Antibody recognition of an X8 domain protein

The target is an X8 domain-containing protein from the daisy family, Asteraceae. The site considered here spans helical surface and a long loop, mixing acidic and amide side chains with exposed hydrophobic ones.

Target sequence: MESRSLSLCFFSFLIVCSIYVEGKEWCVAQTHVSEERLIQFMNDKCLYIDCRPITWGGSCYEPNTVQNHASYAIDLNFRVNGECDPSFATIAVTDPSFRSCVYP

Starting antibody Fv: VH: EVQLVQSGAEVKKPGSSVKVSCKASGGIFKTYGYSWVRQAPGQGLEWMGGIIPLYDTTNYAQKFQGRVTITADESTSTAYMELSSLRSEDTAVYYCARAEGIFSDGVLSWGQGTLVTVSS VL: NFMLTQPHSVSESPGKTVTISCTRSSGSIGDYVVYWYQQRPGSAPTTVIYRNNHRPSGVPDRFSGSIDSSSNSASLTISGLKTEDEADYYCQSDGDSTDPMVFGGGTKLTVL

The predicted pose of the binder on its target:
């Protein structure tokens, strides 16, 4: 009976540790990558992923910069297709969402 | 090279409508924003509105809301601007403009312009 | 809403350098991007600077753009002025979705 109670504590601790150890990961644009590369990424990928949030009236439109828009699109592509290309993107372990802009 | 070729000049009467076309070449038509910008004689540039054909999303300047309609036809790579209830102060050159993509409002490519003259 | 203020006109001699300013009335200009358009008489505008300081293919390197956060302004600098540079120049920047494409009033450049 104590080992079952200990097992429940370990299962509860394991569940809590799983929650504490691995939160969600995101993929975001690196700083200092050429804007041309980021624009080309968006032009190519926004044919296949829904980039409405970075367009007029979208929740991620502001600030209206290449960096901001590309970072959201990179994360959306990561969520949809599992891709995070280290040549212009990087994994984030802290939620990069801000104001109305929710990164998937 | 990107080219934006607009329809020819028009002479219209007050109260009528005009529809200007803008045929785009170069790149994938639907992955860019297209804006309409007008210039009255001796005046500066004025944004009227735009379209993102990929999402069929339009945005109109407050001044033109209710009088302007912007559309796009992907099959012909052509954007259109229709302005109704024309007045003499609508006499201007109307430009189409292509942005860098769907997320930027700055222009890299301009059409040659279409003169619309509104006179009685 | 915001305004972009340009001088009405500037003039300078061939071979010299001119700078055209573009001052943003609200919001930090560094938080947005600036484009510059050249319009020769009777012609459509053409883009000479995009995203603050980049030149499209075919635009000479004597055209340059810069941002000055302290004066909240953008500048177009044209060095080695040529008579063919005589044109109107417009800056453009953006704001929120309700006014995403705001032009300056334009500057007439005369090359004397």
């Amino acid at each position: 009976m104590e080992s079952r109670s200990l097992s429940l504590c370990f299962f509860s601790f394991l569940i809590v540790c799983s929650i504490y150890v691995e939160g969600k990961e995101w993929c975001v644009a690196q700083t200092h990558v050429s804007e041309e590369r980021l624009i080309q990424f968006m032009n190519d990928k926004c044919l296949y992923i829904d980039c409405r949030p970075i367009t007029w009236g979208g929740s991620c439109y502001e600030p209206n910069t290449v960096q901001n828009h590309a970072s959201y699109a990179i994360d959306l592509n990561f969520r949809v297709n599992g891709e995070c290309d280290p040549s212009f993107a990087t994994i984030a372990v802290t939620d990069p969402s801000f104001r109305s802009c929710v990164y998937p | 090279e990107v080219q934006l070729v607009q329809s020819g000049a028009e002479v219209k009467k007050p109260g009528s409508s005009v529809k200007v076309s803008c045929k785009a070449s170069g790149g994938i038509f639907k992955t860019y924003g297209y804006s309409w910008v007008r210039q009255a004689p001796g005046q500066g540039l004025e944004w009227m509105g735009g379209i993102i054909p990929l999402y069929d999303t339009t945005n109109y300047a407050q001044k033109f809301q209710g009088r302007v309609t912007i559309t796009a036809d992907e099959s012909t790579s052509t954007a259109y601007m229709e302005l109704s209830s024309l007045r003499s102060e609508d006499t201007a050159v109307y430009y189409c403009a292509r942005a860098e993509g769907i997320f930027s409002d700055g222009v890299l490519s301009w059409g040659q312009g279409t003169l619309v003259t509104v006179s009685s | 809403n915001f305004m972009l203020t340009q001088p009405h006109s500037v003039s300078e001699s061939p071979g010299k350098t001119v700078t055209i300013s573009c001052t943003r009335s609200s919001g930090s200009i560094g938080d947005y991007v600036v484009y510059w358009y050249q319009q020769r008489p009777g012609s459509a505008p053409t883009t000479v600077i995009y995203r603050n300081n980049h030149r499209p293919s075919g635009v000479p390197d004597r055209f340059s753009g810069s941002i000055d956060s302290s004066s909240n302004s953008a500048s177009l600098t044209i060095s080695g002025l040529k008579t063919e540079d005589e044109a109107d120049y417009y800056c453009q920047s953006d704001g929120d979705s309700t006014d995403p494409m705001v032009f300056g009033g334009g500057t007439k450049l005369t090359v004397l």

Every structure and binding outcome here comes from computation, and none from measurement. Numbering is sequential along each chain. Binder residues carry the prefix VH or VL, and unprefixed residues are the target's.

At the start, VH I52, VH N59 and VL P100 surround the target's W56, while VH Y55 lies along C51, R52 and T55. VH F103 rests against M42 and I54, VH D105 hydrogen-bonds to W56, Y61 and N64, and VL R51 pairs with E35. Each design is made from and compared with the reference, the best so far, which is initially this Fv.

With VH K30R and VL H54K, predicted affinity is on par with the reference. VH K30 only grazes L47, and the arginine finds no lasting partner. VL position 54 trades a faint contact with E35 for one with E36, without forming a salt bridge. Neither edit is kept.

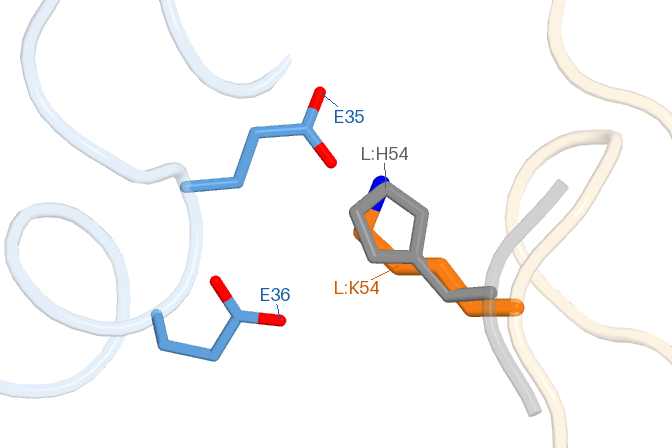
VL H54K near E35 and E36, with the old side chain gray, the new one orange and target residues blue. Dashes in these pictures mark polar contacts in a single prediction; the text follows the consensus of the predictions, so the two can differ.

The short version for VH K30N with VH Y55V: likely worse binding. The tyrosine hydrogen-bonds to the C51 backbone and covers C51, R52 and T55, whereas valine, short and without a hydroxyl, reaches only R52. Since VH position 30 is peripheral, losing the tyrosine is the more plausible cause. The reference stands.

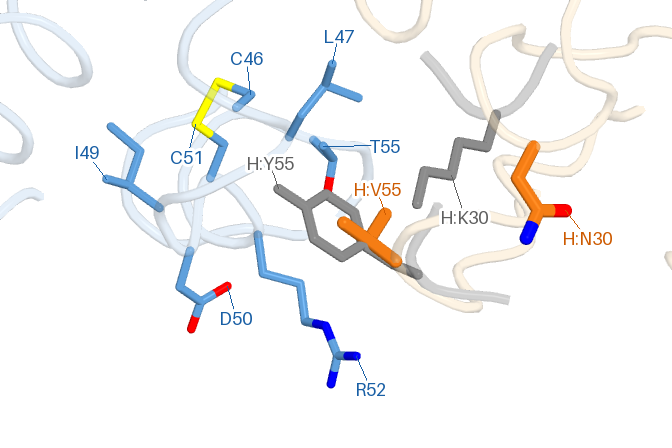
VH Y55V and VH K30N, with target residues including L47, C51, R52 and T55.

If we introduce VH L54M, VH Y55R and VL R51H, we expect far looser binding. The complex cannot be placed reliably, so no new contacts are available to explain the result. The edits remove both the tyrosine beside C51 and the salt bridge to E35, but their effects cannot be separated. All are dropped.

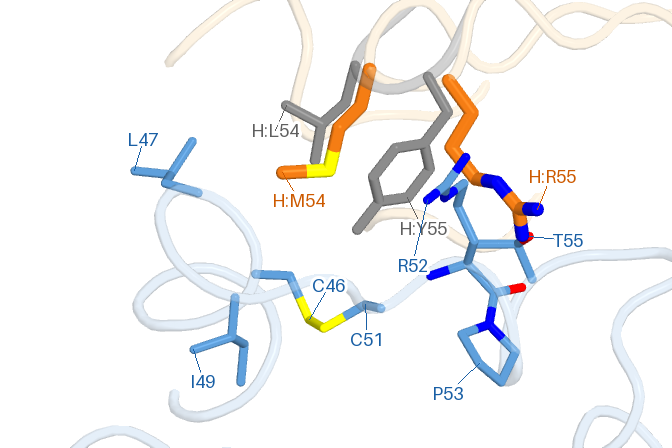
VH Y55R and VH L54M, with target residues including C46, C51, R52 and T55.

When VH E100Q and VL D96F are modeled, the stability of the complex is about the same. The glutamine turns a loose approach to I39 and N43 into packing against I39 and a hydrogen bond to E36. The phenylalanine stays at the rim near E62, and VL S97 loses its bond to the G57 backbone. Gains and losses may cancel, and the reference is unchanged.

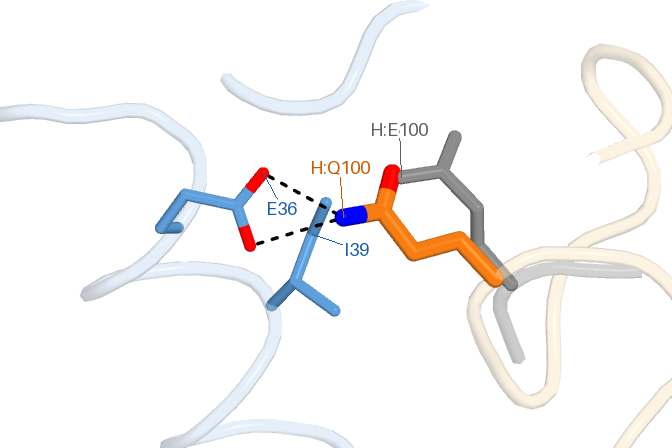
VH E100Q beside E36 and I39.

VH T31N, VH A99G and VL G95D render the binder neither more nor less potent in the prediction. Asparagine leans on L47 as threonine does, and the other two new residues make no persistent contact. The VH I102 backbone gains a hydrogen bond to N43, while VH D105 loses its bonds to W56 and Y61. These edits are set aside.

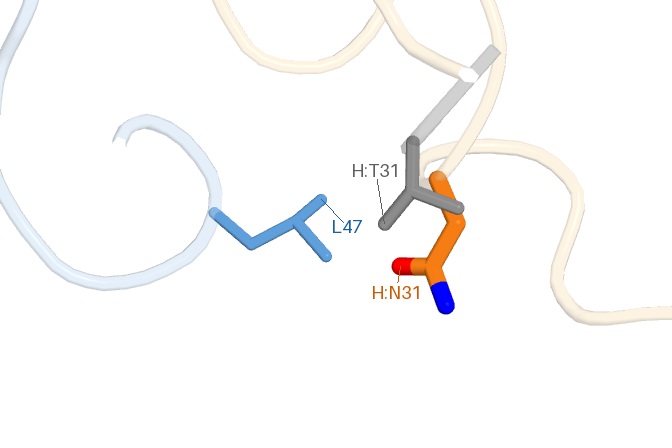
VH T31N beside L47, with the old binder laid onto the new pose.

The pair VH E100N and VL R51N is classed by computation as affinity-neutral. Shortening VL R51 to asparagine removes the E35 salt bridge and most of the contact with I39. Meanwhile VH N100 bonds to N43 through its own backbone, and VL Y32 settles against N64. Either the salt bridge is worth little, as is common for exposed ion pairs, or the new contacts compensate. Neither edit is retained.

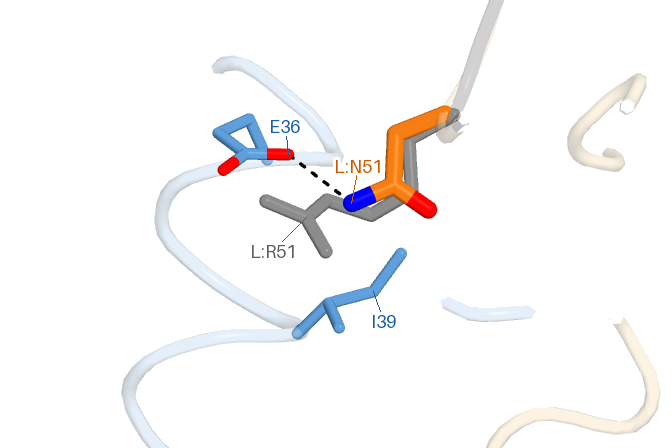
VL R51N near E36 and I39, with the old binder laid onto the new pose.

In silico, the affinity of the VL D94V and VL S97K design matches the reference. Valine gives up the aspartate's hydrogen bond to N64, and lysine the serine's bond to the G57 backbone. New packing of VL Y32 against N64 and T65, and of VH S104 against W56, may make up the difference. The reference stays.

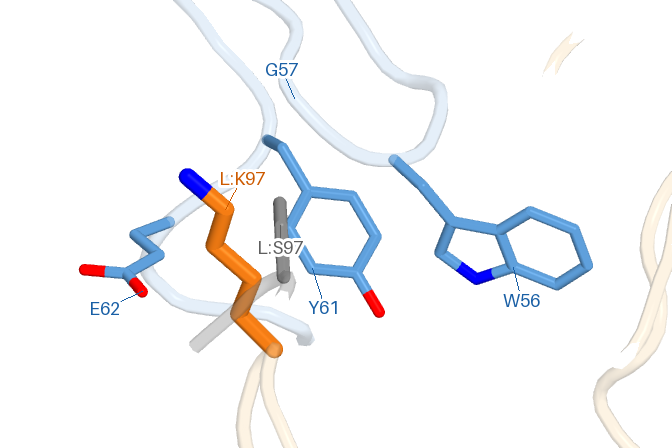
VL S97K among W56, G57, Y61 and E62.

For VH L54H, VH T58R and VL S97L, the forecast is no real change in binding. Histidine rests on L47 where leucine only brushes C46, and VH position 58 remains at the fringe of W56. VL L97 cannot supply the serine's side-chain bond to G57, which again looks dispensable. None of the edits is carried forward.

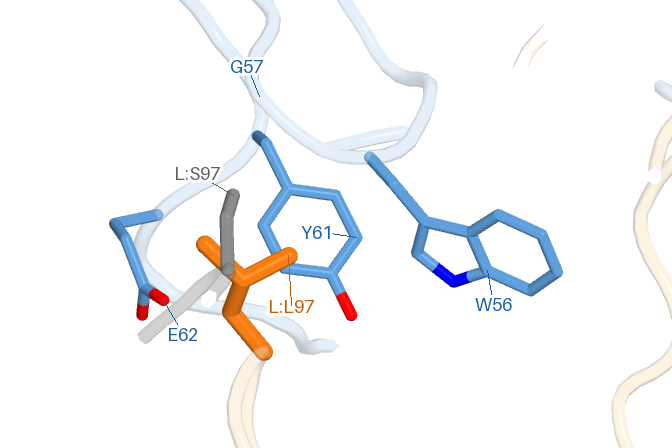
VL S97L among W56, G57, Y61 and E62.

Introducing VH G50W and VH Y55K gives looser predicted binding. Lysine forms a salt bridge with D50 and still meets R52, but lacks the tyrosine's hold on C51 and T55. The tryptophan hardly reaches W56, while VH I52 loses its packing there, suggesting that the added bulk disturbs its neighbors. Either edit could be responsible, and both are discarded.

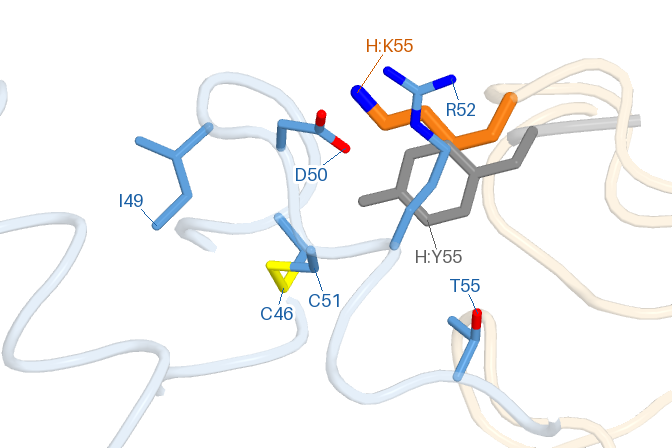
VH Y55K, with target residues including D50, C51, R52 and T55.

When VH T31Q and VH Y32R are modeled, the complex is greatly stabilized. Threonine offers only packing against L47. Glutamine keeps that, lies against N43, and hydrogen-bonds to D44 and the N43 backbone. The arginine merely skims N43, where the tyrosine has no regular contact. Nearby, VH L54 closes on C46 and L47 and the VH I102 backbone bonds to N43, although VH D105 releases its bonds to W56 and Y61.

The contacts point to glutamine, whose amide reaches one methylene farther than that of the asparagine tried earlier, but an indirect contribution from the arginine cannot be excluded. Both edits enter the new reference.

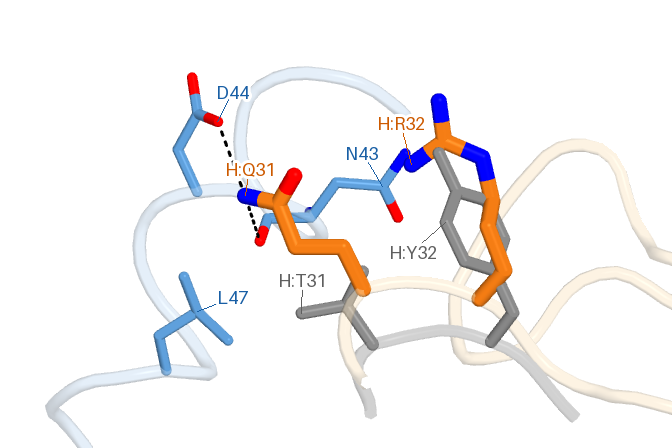
VH T31Q and VH Y32R beside N43, D44 and L47.

Adding VH T57D and VL V33Q is predicted to make the binder more potent. Each turns a marginal contact into a hydrogen bond, the aspartate with T55 and the glutamine with E35. A carboxylate is a good acceptor for a threonine hydroxyl, and an amide can donate to glutamate as a valine side chain cannot. Their separate shares are unknown, and both pass into the reference.

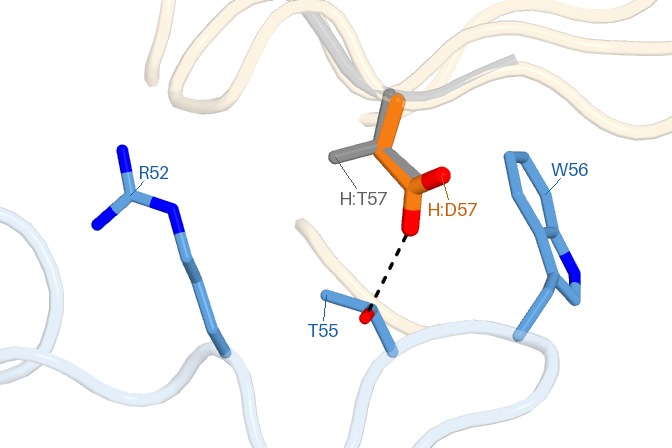
VH T57D near R52, T55 and W56.

The design with VH F103M, VL Y32I and VL S97L is computed to be affinity-neutral. Phenylalanine lies against M42, C46, C51, I54 and T55, whereas methionine favors T55, W56 and Y61. VH I102 picks up C46 and I54, perhaps standing in for the ring. VL I32 abandons the tyrosine's contacts with N64 and T65, and VL position 97 shifts from Y61 and E62 to W56. The edits are not kept.

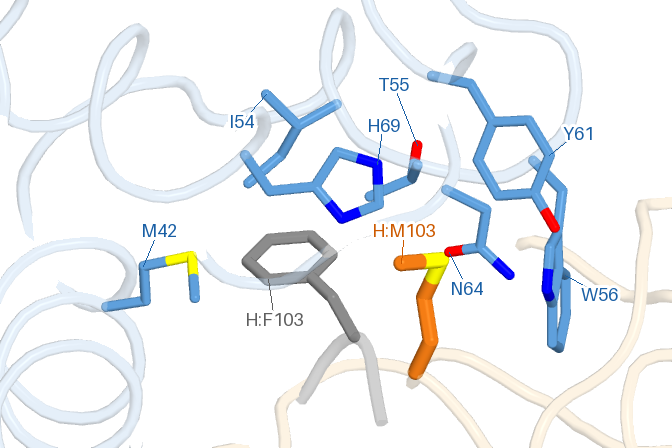
VH F103M, with target residues including M42, I54, T55, W56 and Y61.

With VH G101N and VH D105P, modeled affinity is level with the reference. VH position 101 stays loosely near I39 and N43. VH D105 by now only grazes W56 and N64, so proline, itself in faint contact with Y61 and N64, sacrifices little. VH S104 gains a hydrogen bond to N64 and VH I102 meets T55, but the bonds from VH Q31 to D44 and VH D57 to T55 lapse. The reference holds.

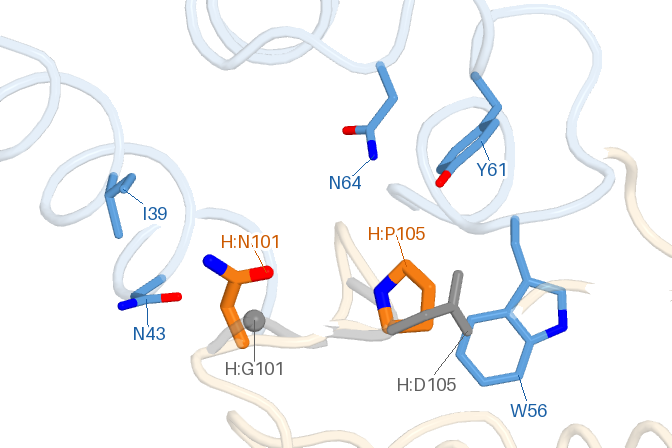
VH D105P and VH G101N near I39, N43, W56, Y61 and N64, with the old binder laid onto the new pose.

In brief, VH G33I together with VH G101N and VH D105P gives better predicted binding. Where glycine offers no side chain, isoleucine presses against W56, and VH D57 now hydrogen-bonds to the same tryptophan. The asparagine and proline remain marginal, while VH L54 loses its packing and VH Q31 its bond to D44.

Because the other two edits are neutral without it, VH G33I accounts for the gain in this background, probably by enclosing the indole ring more fully. All three edits join the reference.

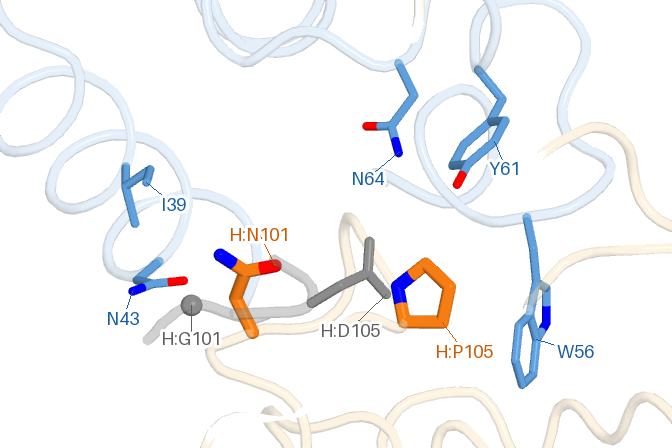
VH D105P and VH G101N near I39, N43, W56, Y61 and N64.

If we introduce VH K30S and VL S97K, we expect steady binding. The serine loses a glancing contact with L47, and the new lysine lies more closely against G57. Both positions appear to be tolerant parts of the rim, and neither edit is adopted.

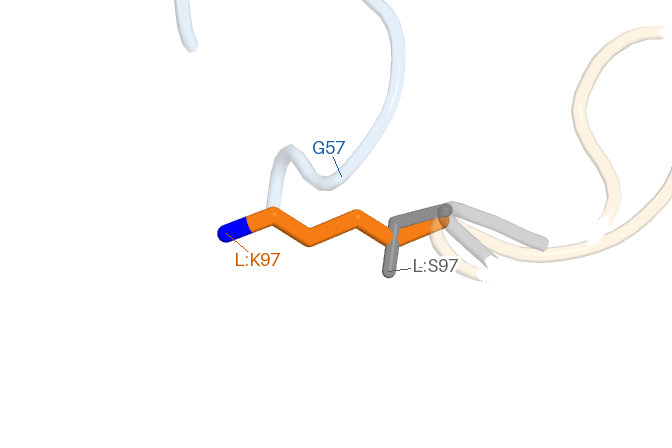
VL S97K beside G57.

Modeling VH G50I and VL R51W destabilizes the complex. Tryptophan keeps the arginine's contact with I39 but forfeits its salt bridges to E35 and E36. VH I50 finds no stable partner, and W56 loses its contacts with VH I33, VH I52 and VH D57. Since VL R51N is tolerated in an earlier design, and VH G50W also accompanies lost packing at W56, crowding at VH position 50 is a reasonable suspect, though the lost charge may contribute. Both edits are dropped.

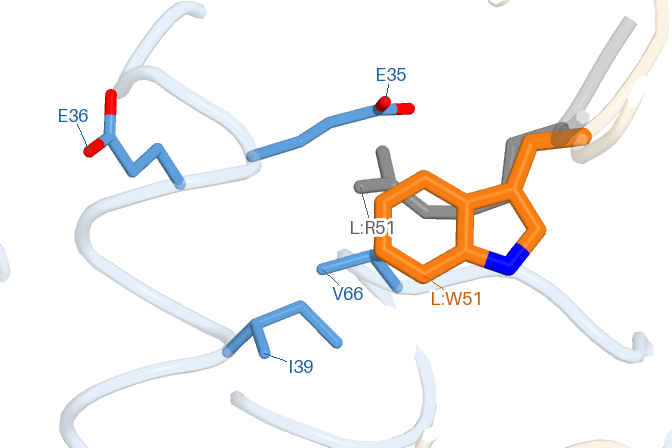
VL R51W near E35, E36, I39 and V66.

VL D31E and VL S97T leave the binder's predicted potency about the same. Glutamate, like aspartate, rests on P63 and makes a backbone-to-backbone hydrogen bond with N64, an interaction that needs no particular side chain. Threonine sits a little closer to G57 than serine. The reference is retained.

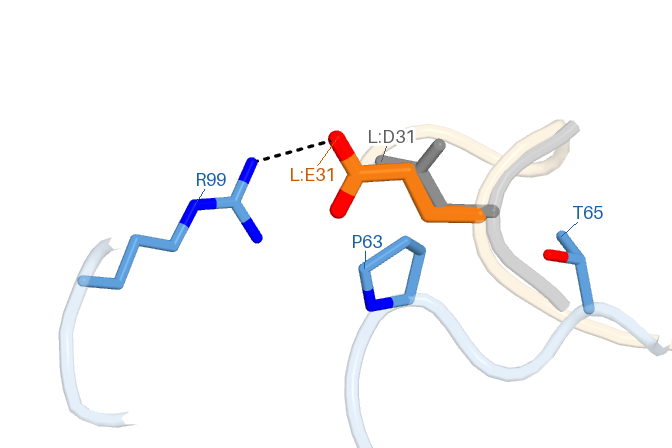
VL D31E near the target's P63, T65 and R99.

The best design overall carries VH T31Q, VH Y32R, VH G33I, VH T57D, VH G101N, VH D105P and VL V33Q. It is predicted to bind far better than the starting Fv, and its interface is modeled with confidence.

Its sequence: VH: EVQLVQSGAEVKKPGSSVKVSCKASGGIFKQRIYSWVRQAPGQGLEWMGGIIPLYDDTNYAQKFQGRVTITADESTSTAYMELSSLRSEDTAVYYCARAENIFSPGVLSWGQGTLVTVSS VL: NFMLTQPHSVSESPGKTVTISCTRSSGSIGDYQVYWYQQRPGSAPTTVIYRNNHRPSGVPDRFSGSIDSSSNSASLTISGLKTEDEADYYCQSDGDSTDPMVFGGGTKLTVL

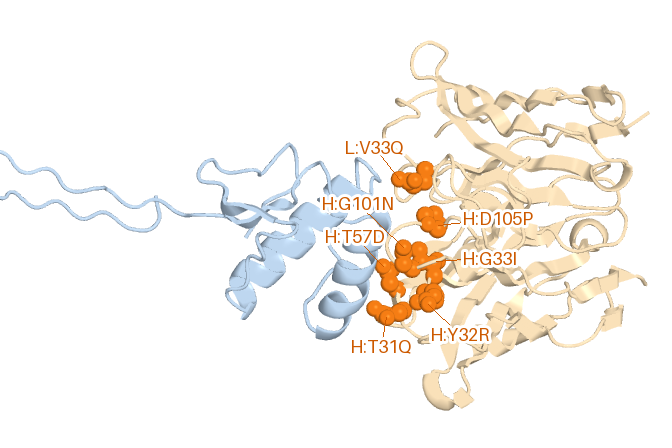
The whole final complex, with the target pale blue, the binder pale orange and side chains that differ from the start as orange spheres.

The predictions favor a binder that encloses W56, using branched hydrophobic side chains at VH positions 33 and 52, support from VH N59 and VL P100, and a hydrogen-bond acceptor at VH position 57. They favor tyrosine at VH position 55, where it covers C51 and R52 and bonds to the target backbone. Along the helix they favor glutamine at VH position 31 to reach N43 and L47, a preference seen only alongside VH R32.

The patch around M42, C46 and I54 takes hydrophobic cover from VH F103, with some room for rearrangement. Polar groups at VH S104, VL Q33 and VL D94 engage N64 in the final model, and VL R51 complements E35 and E36, although not every such bond appears essential.

The predictions argue against replacing VH Y55 or putting bulk in place of VH G50, with the caution that neither change is tested alone. They show little to gain at rim positions such as VH 30 and VL 97, where contacts come and go with no clear effect of their own.